Interviewer: The surface this nanobody covers takes in an extended strand, a nearby glutamate and the hydrophobic last residues of its target, an NfeD-like C-terminal domain-containing protein from Cyanophyceae.

The target sequence is: MLLISALIPPIRKSNSRTPDQTSQTSRPLAKVEKAILPGEDGQVYFEGTYWRARFYDPSCQATAAVGDKVEVVVGDRLPLLVMPL

The starting binder is: QVQLVESGGGLVQAGGSLRLSCAASGFTLSNAGAHWYRQAPGKEREWVAAIYLGGGSTHYADSVKGRFTISRDNAKNTVYLQMNSLKPEDTAVYYCNVRKVTSGDYVLLYWGQGTQVTVSA

The two are predicted to dock like this:
Amino acid sequence: MLLISALIPPIRKSNSRTPDQTSQTSRPLAKVEKAILPGEDGQVYFEGTYWRARFYDPSCQATAAVGDKVEVVVGDRLPLLVMPL
Amino acid sequence: QVQLVESGGGLVQAGGSLRLSCAASGFTLSNAGAHWYRQAPGKEREWVAAIYLGGGSTHYADSVKGRFTISRDNAKNTVYLQMNSLKPEDTAVYYCNVRKVTSGDYVLLYWGQGTQVTVSA
Repeated sequence: MLLISALIPPIRKSNSRTPDQTSQTSRPLAKVEKAILPGEDGQVYFEGTYWRARFYDPSCQATAAVGDKVEVVVGDRLPLLVMPL
Repeated sequence: QVQLVESGGGLVQAGGSLRLSCAASGFTLSNAGAHWYRQAPGKEREWVAAIYLGGGSTHYADSVKGRFTISRDNAKNTVYLQMNSLKPEDTAVYYCNVRKVTSGDYVLLYWGQGTQVTVSA
């Protein structure tokens, strides 16, 4: 399976070509509890409990420190895939 | 109200260059992650590039690495996409997207109206 590490999931599934320009979309944030380092799992608090998490883009060179907020990109499996702000 | 206005699209020959601009109003881009997406006719919208908060690290889809550069000019409240070595497969409507951090536990996503890029063989 060839997954491009820089891909971000589509904002919506639709036969429409656009998200509606008059509507907003929101994405949930999680709080970092164990630091997320490049290419490594950390831990976040999300939806009432703790989850293993790593960056969605495996080439990401950022660090998310304890206490930081991160955007949850893929939240329906472990590890959660997150993105720096 | 937040508004994002893309500009700089047009018709260009393969191998040429264009610079897209995304000017923001009602919102300070230095406090947001910014992204470019594109949508070719009959295809789903795909992610192209990102510039994150803080140190401004940049990331690119494999199909554009080495050819496209995202940047931010905070004084002009504008995000740019420099597109070099353009190919016909780069033909698409290009959309600016920003992720505004809120005081709650979420980000808000805002989209521009898009600017057409057409690359002729």

What holds them together?

Designer: All the structures and binding effects here are computed rather than measured. Numbering runs sequentially along each chain, with no antibody scheme. In the binder's CDR3 loop, Asp105, Val107 and Leu109 form backbone hydrogen bonds with target Leu29, Arg27 and Thr25, while Arg99 makes a salt bridge to target Glu71. In CDR2, Tyr52 and Leu53 cover the target's end, Met83 to Leu85.

Interviewer: That is our first working design. How does the L109Y variant bind compared with it?

Designer: It is predicted to bind more weakly. Binder Leu109 lies against target Thr25, Ser26 and Arg27. A rigid aromatic ring may be too bulky there, but the variant has no reliable pose to confirm that.

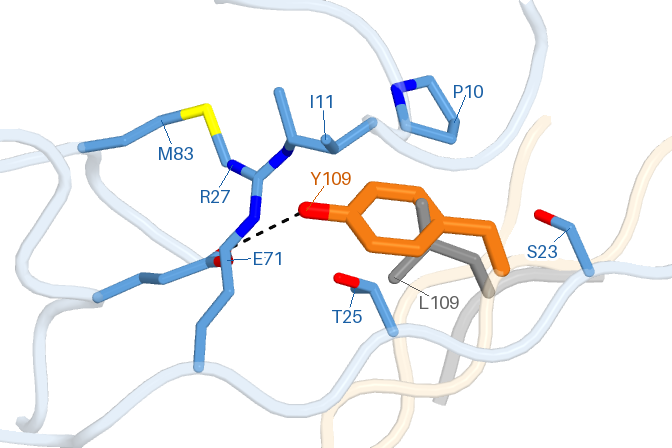
L109Y is shown near target Thr25, Arg27 and Glu71, with the old side chain gray, the new one orange and target residues blue. In every panel, a dashed line is a polar contact in that particular model; the text goes by what most predictions agree on, which may be fewer bonds.

Interviewer: Would L109G together with Y110L hurt binding?

Designer: Yes, the pair is predicted to hurt. Glycine could loosen the backbone that pairs with target Thr25, and leucine cannot make a side-chain hydrogen bond where binder Tyr110 bonds to target Gln24. The new contacts are uncertain, and either substitution could be responsible.

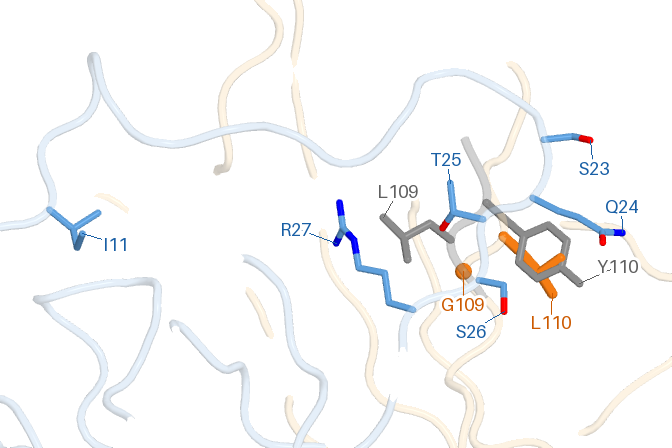
L109G and Y110L appear beside target Gln24, Thr25 and Arg27.

Interviewer: Would the R99L variant bind less well?

Designer: Yes, far less well, by prediction. Binder Arg99 touches target Met83 and pairs with Glu71, though it also sits near the target's positive Arg27. The leucine variant cannot be placed reliably, but losing the salt bridge plausibly outweighs any relief from repulsion.

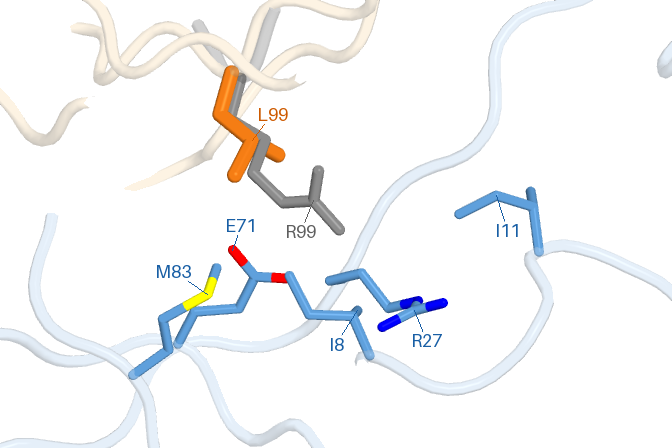
R99L is overlaid on the earlier pose, near target Arg27, Glu71 and Met83.

Interviewer: What does Y52F do to the interaction?

Designer: It tightens the modelled interaction and enters the working design. Without its hydroxyl, the ring keeps target Pro84 and Leu85 and trades Met83 for Ala62, a nonpolar patch that probably suits phenylalanine. The binder shifts, and its His35 and Trp47 gain hydrogen bonds to target Pro84 and Ser59. Some contacts go, including binder Asp105's salt bridge to target Lys69.

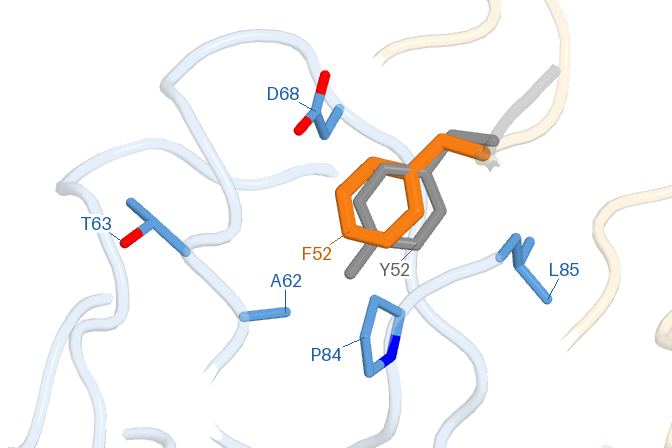
Y52F is shown by target Ala62, Pro84 and Leu85, with the old binder overlaid on the new pose.

Interviewer: Does the Y110N variant retain less affinity than this working design?

Designer: Yes, its predicted affinity is much lower. Binder Tyr110 rests against target Gln24. The shorter asparagine may not reach it, though no dependable structure shows what happens.

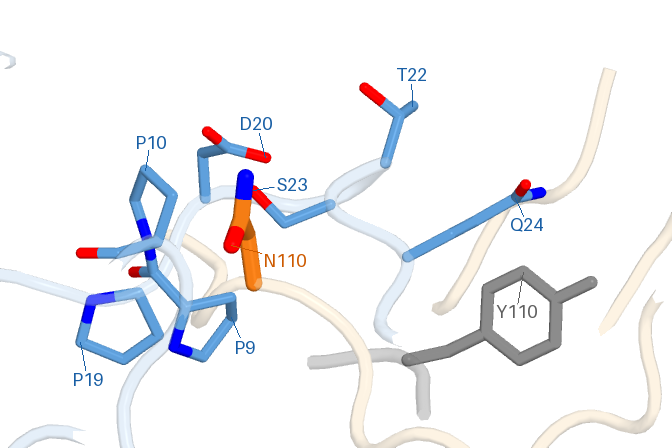
Y110N is overlaid on the earlier pose, near target Thr22 and Gln24.

Interviewer: Is V107I with Y110P a gain, a loss or neutral?

Designer: A large predicted loss. Binder Val107 fits against target Glu71 and Leu85, where isoleucine might crowd. Proline removes the ring touching target Gln24 and constrains the backbone. With no trustworthy pose and two substitutions, the cause stays open.

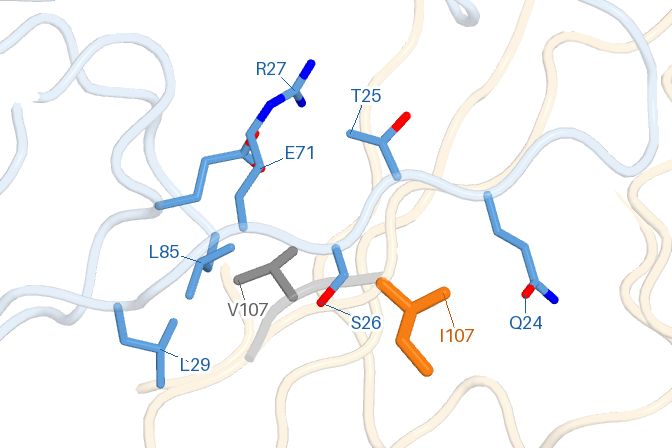
V107I is overlaid on the earlier pose, among target Arg27, Glu71 and Leu85.

Interviewer: How does the L109S variant compare?

Designer: It is expected to bind more tightly, so serine is carried forward. In the working design, binder Leu109 offers only its backbone bond to target Thr25, which serine preserves. Binder Arg99 gains a hydrogen bond to the backbone of target Pro84 and is no longer close to target Arg27. A small polar residue may suit a site where leucine has little to pack against.

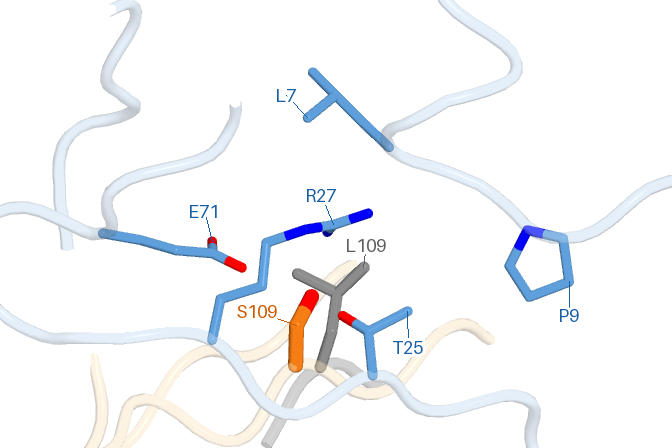
L109S appears with target Thr25, Arg27 and Glu71.

Interviewer: Would F52A with S109E hurt how the binder sticks?

Designer: Yes, it is predicted to hurt badly. Alanine removes the ring covering target Ala62, Pro84 and Leu85, while glutamate adds negative charge by target Thr25, in the vicinity of Glu71. Either could matter, and the variant's placement is unresolved.

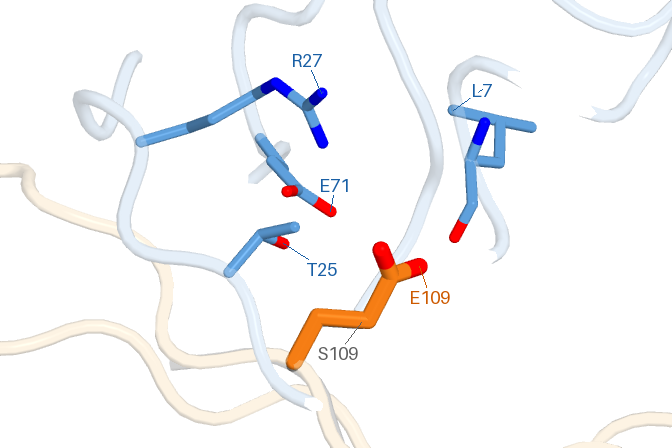
S109E is overlaid on the earlier pose, near target Thr25, Arg27 and Glu71.

Interviewer: Would the R99Y variant bind less well?

Designer: Yes, much less well in the predictions. Binder Arg99 lies along target Met83 and Leu85 and bonds to Pro84. Tyrosine's contacts are uncertain, but as leucine also fares poorly, the site seems to favor a long, positive hydrogen-bond donor.

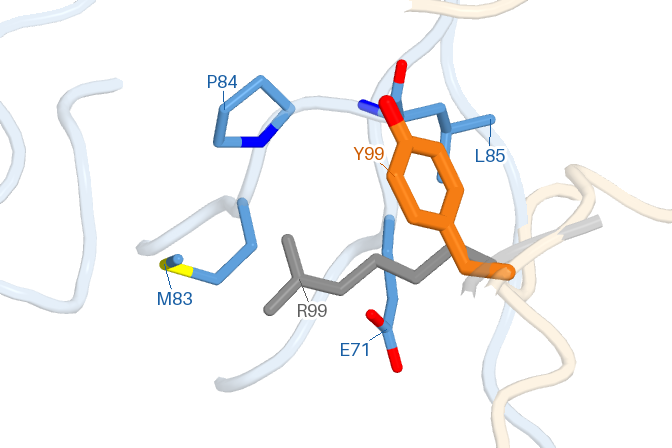
R99Y is overlaid on the earlier pose, beside target Glu71, Met83 and Pro84.

Interviewer: What does L53K do?

Designer: It greatly loosens the predicted interaction. Binder Leu53 holds target Leu85 through both packing and a backbone hydrogen bond. Charged lysine is probably a poorer partner for that hydrophobic side chain, although no clear pose emerges.

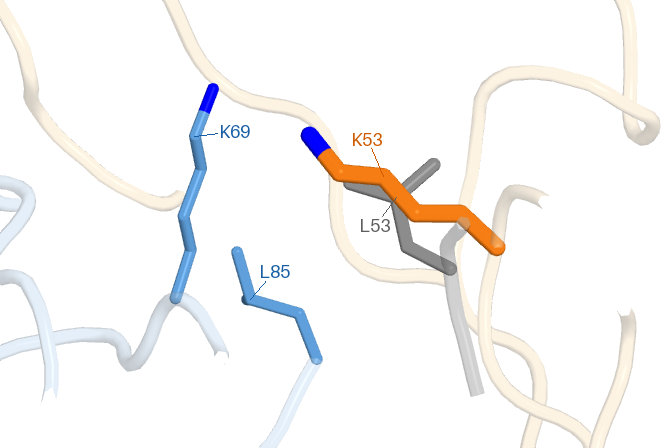
L53K is overlaid on the earlier pose, next to target Lys69 and Leu85.

Interviewer: Does the Y110E variant retain less affinity?

Designer: No, its computed affinity is about the same, and the working design keeps tyrosine. Binder Tyr110 touches target Thr22 and Gln24, and glutamate keeps the Gln24 contact in a shifted pose. An aromatic ring therefore seems dispensable, and extra reach may be what separates glutamate from asparagine.

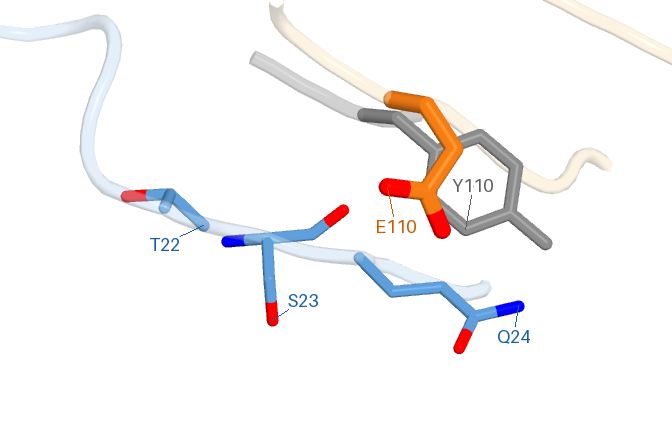
Y110E appears alongside target Thr22, Ser23 and Gln24.

Interviewer: How would you label Y106L: gain, loss or neutral?

Designer: A predicted gain, and it joins the working design. Binder Tyr106 in CDR3 only grazes target Ser26 and Arg27, whereas leucine settles against Ser26 as the pose shifts. Binder Tyr110 meanwhile loses target Thr22. Leucine may fit the strand better, but these small changes explain little.

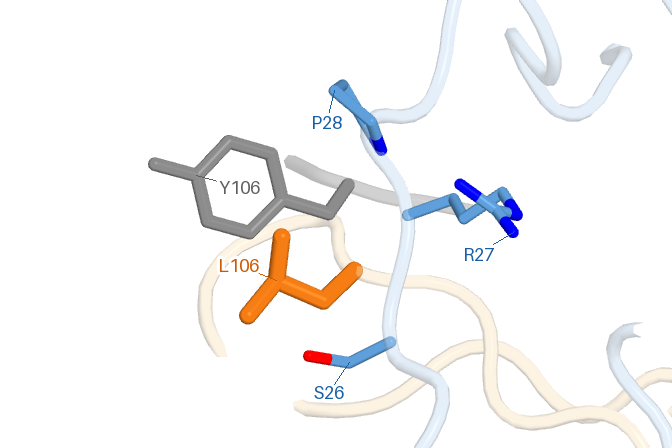
Y106L is shown with target Ser26, Arg27 and Pro28.

Interviewer: How does the F52N variant bind by comparison?

Designer: Far more weakly, as modelled. Binder Phe52 covers target Ala62, Pro84 and Leu85, while the small, polar asparagine merely brushes Leu85. Binder Leu53 also loses its backbone bond to Leu85, suggesting that the ring helps seat its neighbor.

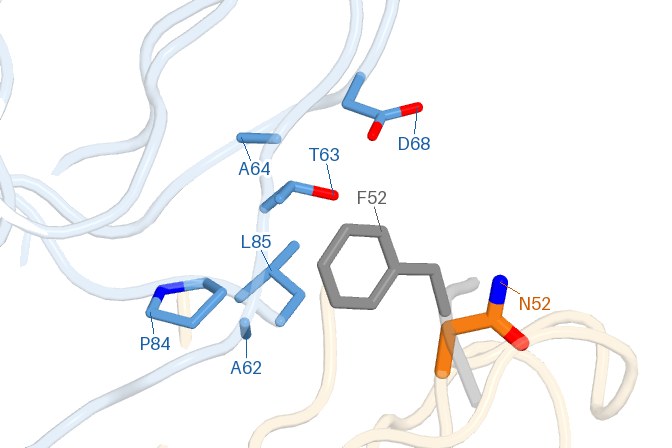
F52N appears among target Ala62, Pro84 and Leu85.

Interviewer: Would F52V with V107A hurt?

Designer: Yes, the predicted cost is large. Binder Val52 hardly reaches the patch that phenylalanine covers. Binder Ala107 keeps the backbone bond to target Arg27 and contact with Leu29 and Glu71, but loses Leu85. The binder shifts, gaining bonds to target Thr22 and Ser23 while its His35 loses the bond to Pro84. Both side chains may be too small, though this round cannot separate them.

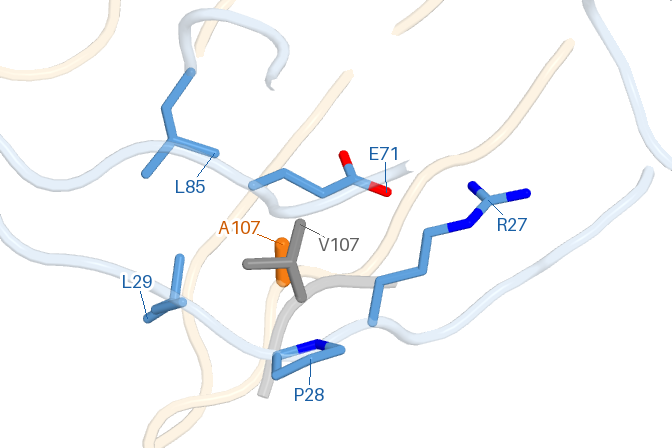
V107A is shown with target Arg27, Leu29, Glu71 and Leu85.

Interviewer: Would the V107W variant bind less well?

Designer: Yes, it is expected to bind far less well. Binder Val107 nestles among target Leu29, Glu71 and Leu85 while its backbone pairs with Arg27. Tryptophan may not fit without disturbing that pairing, though its position cannot be pinned down.

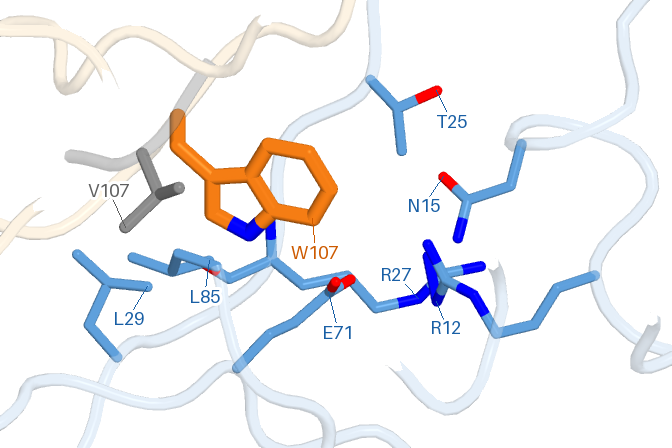
V107W appears near target Arg27, Leu29, Glu71 and Leu85.

Interviewer: What does H35M do to the interaction?

Designer: It loosens it sharply in the predictions. Binder His35 in CDR1 touches target Pro84 and hydrogen-bonds to its backbone. Methionine contacts Met83 and Pro84 but loses that bond, and binder Arg99 gives up both its Glu71 salt bridge and its Met83 contact. Hydrophobic packing apparently cannot replace this polar arrangement.

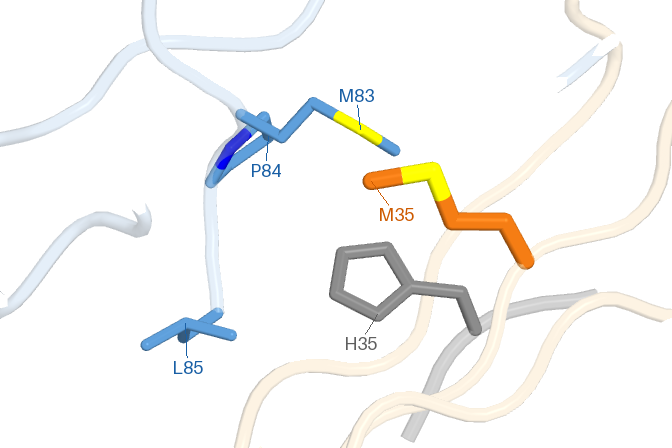
H35M is shown beside target Met83, Pro84 and Leu85.

Interviewer: Does the V107Y variant retain less affinity?

Designer: Yes, far less by computation. No convincing pose results, but like tryptophan, tyrosine probably overfills the space that valine occupies between target Leu29, Glu71 and Leu85.

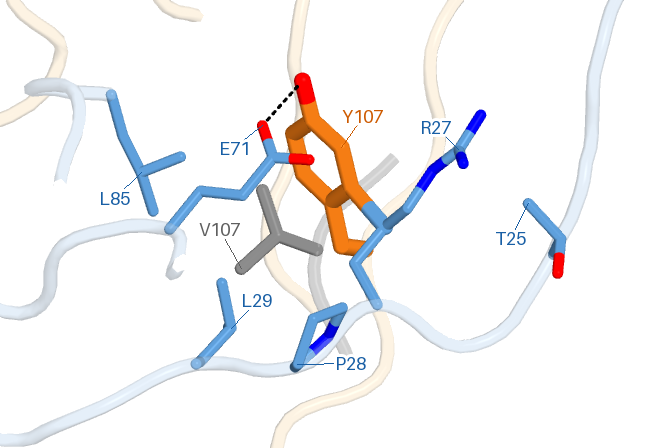
V107Y appears with target Arg27, Leu29, Glu71 and Leu85.

Interviewer: Is V101A with L108V a gain, a loss or neutral?

Designer: A computed gain, and both CDR3 substitutions are kept. Binder Ala101 touches target Leu29 just as valine does, while position 108 moves from target Ser26 to Gln24. In the shifted pose, binder His59 bonds to the backbone of target Thr63, and binder Trp47 and Phe52 reach target Ser59 and Asp68. Binder Asp105 and Leu106 lose some packing. Smaller side chains may let the binder reseat, but neither earns the credit alone.

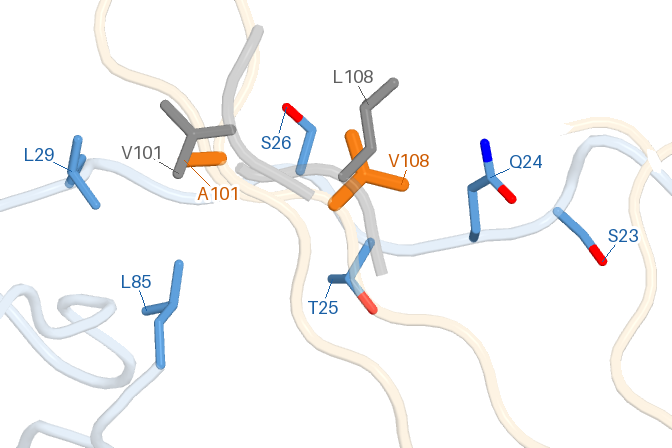
V101A and L108V are shown near target Gln24, Ser26 and Leu29.

Interviewer: How does the F52Y variant bind compared with that working design?

Designer: It is predicted to bind much more weakly. Tyrosine keeps target Ala62, Pro84 and Leu85 but loses Asp68, and binder Trp47 no longer rests against target Ser59. The hydroxyl may be hard to accommodate, though these contacts hardly explain so large a drop.

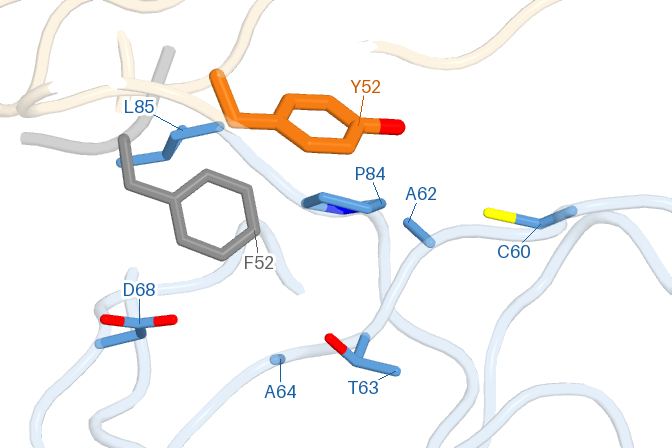
F52Y appears among target Ala62, Asp68, Pro84 and Leu85.

Interviewer: Which design comes out best overall?

Designer: The one carrying Y52F, V101A, Y106L, L108V and L109S. It is predicted to bind far better than the start, with a confidently modelled interface.

Its sequence is: QVQLVESGGGLVQAGGSLRLSCAASGFTLSNAGAHWYRQAPGKEREWVAAIFLGGGSTHYADSVKGRFTISRDNAKNTVYLQMNSLKPEDTAVYYCNVRKATSGDLVVSYWGQGTQVTVSA

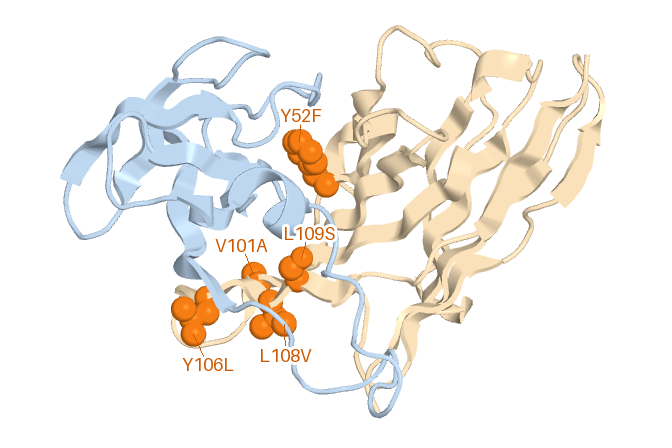
The final complex shows the target in pale blue and the binder in pale orange, with side chains that differ from the start as orange spheres.

Interviewer: What does this target want from a binder?

Designer: The predictions favor two grips. One surrounds the target's end, with the binder's nonpolar Phe52 ring over Pro84 and Leu85 and its hydrophobic Leu53 against Leu85. Binder His35 adds a hydrogen bond to target Pro84, and the long, positive Arg99 pairs with target Glu71. Nearby, binder Trp47, His59 and Asp62 cover the target loop from Ser59 to Thr63.

The other grip is backbone pairing from binder positions 105, 107 and 109 to target Leu29, Arg27 and Thr25. Here the predictions favor modest side chains on the binder: valine at 107, serine at 109, leucine at 106, and alanine at 101 together with valine at 108. Position 110 accepts tyrosine or glutamate against target Gln24.

On the binder, they disfavor large aromatics at 107 and 109, asparagine at 110, tyrosine or asparagine at 52, lysine at 53, methionine at 35, and leucine or tyrosine in place of Arg99.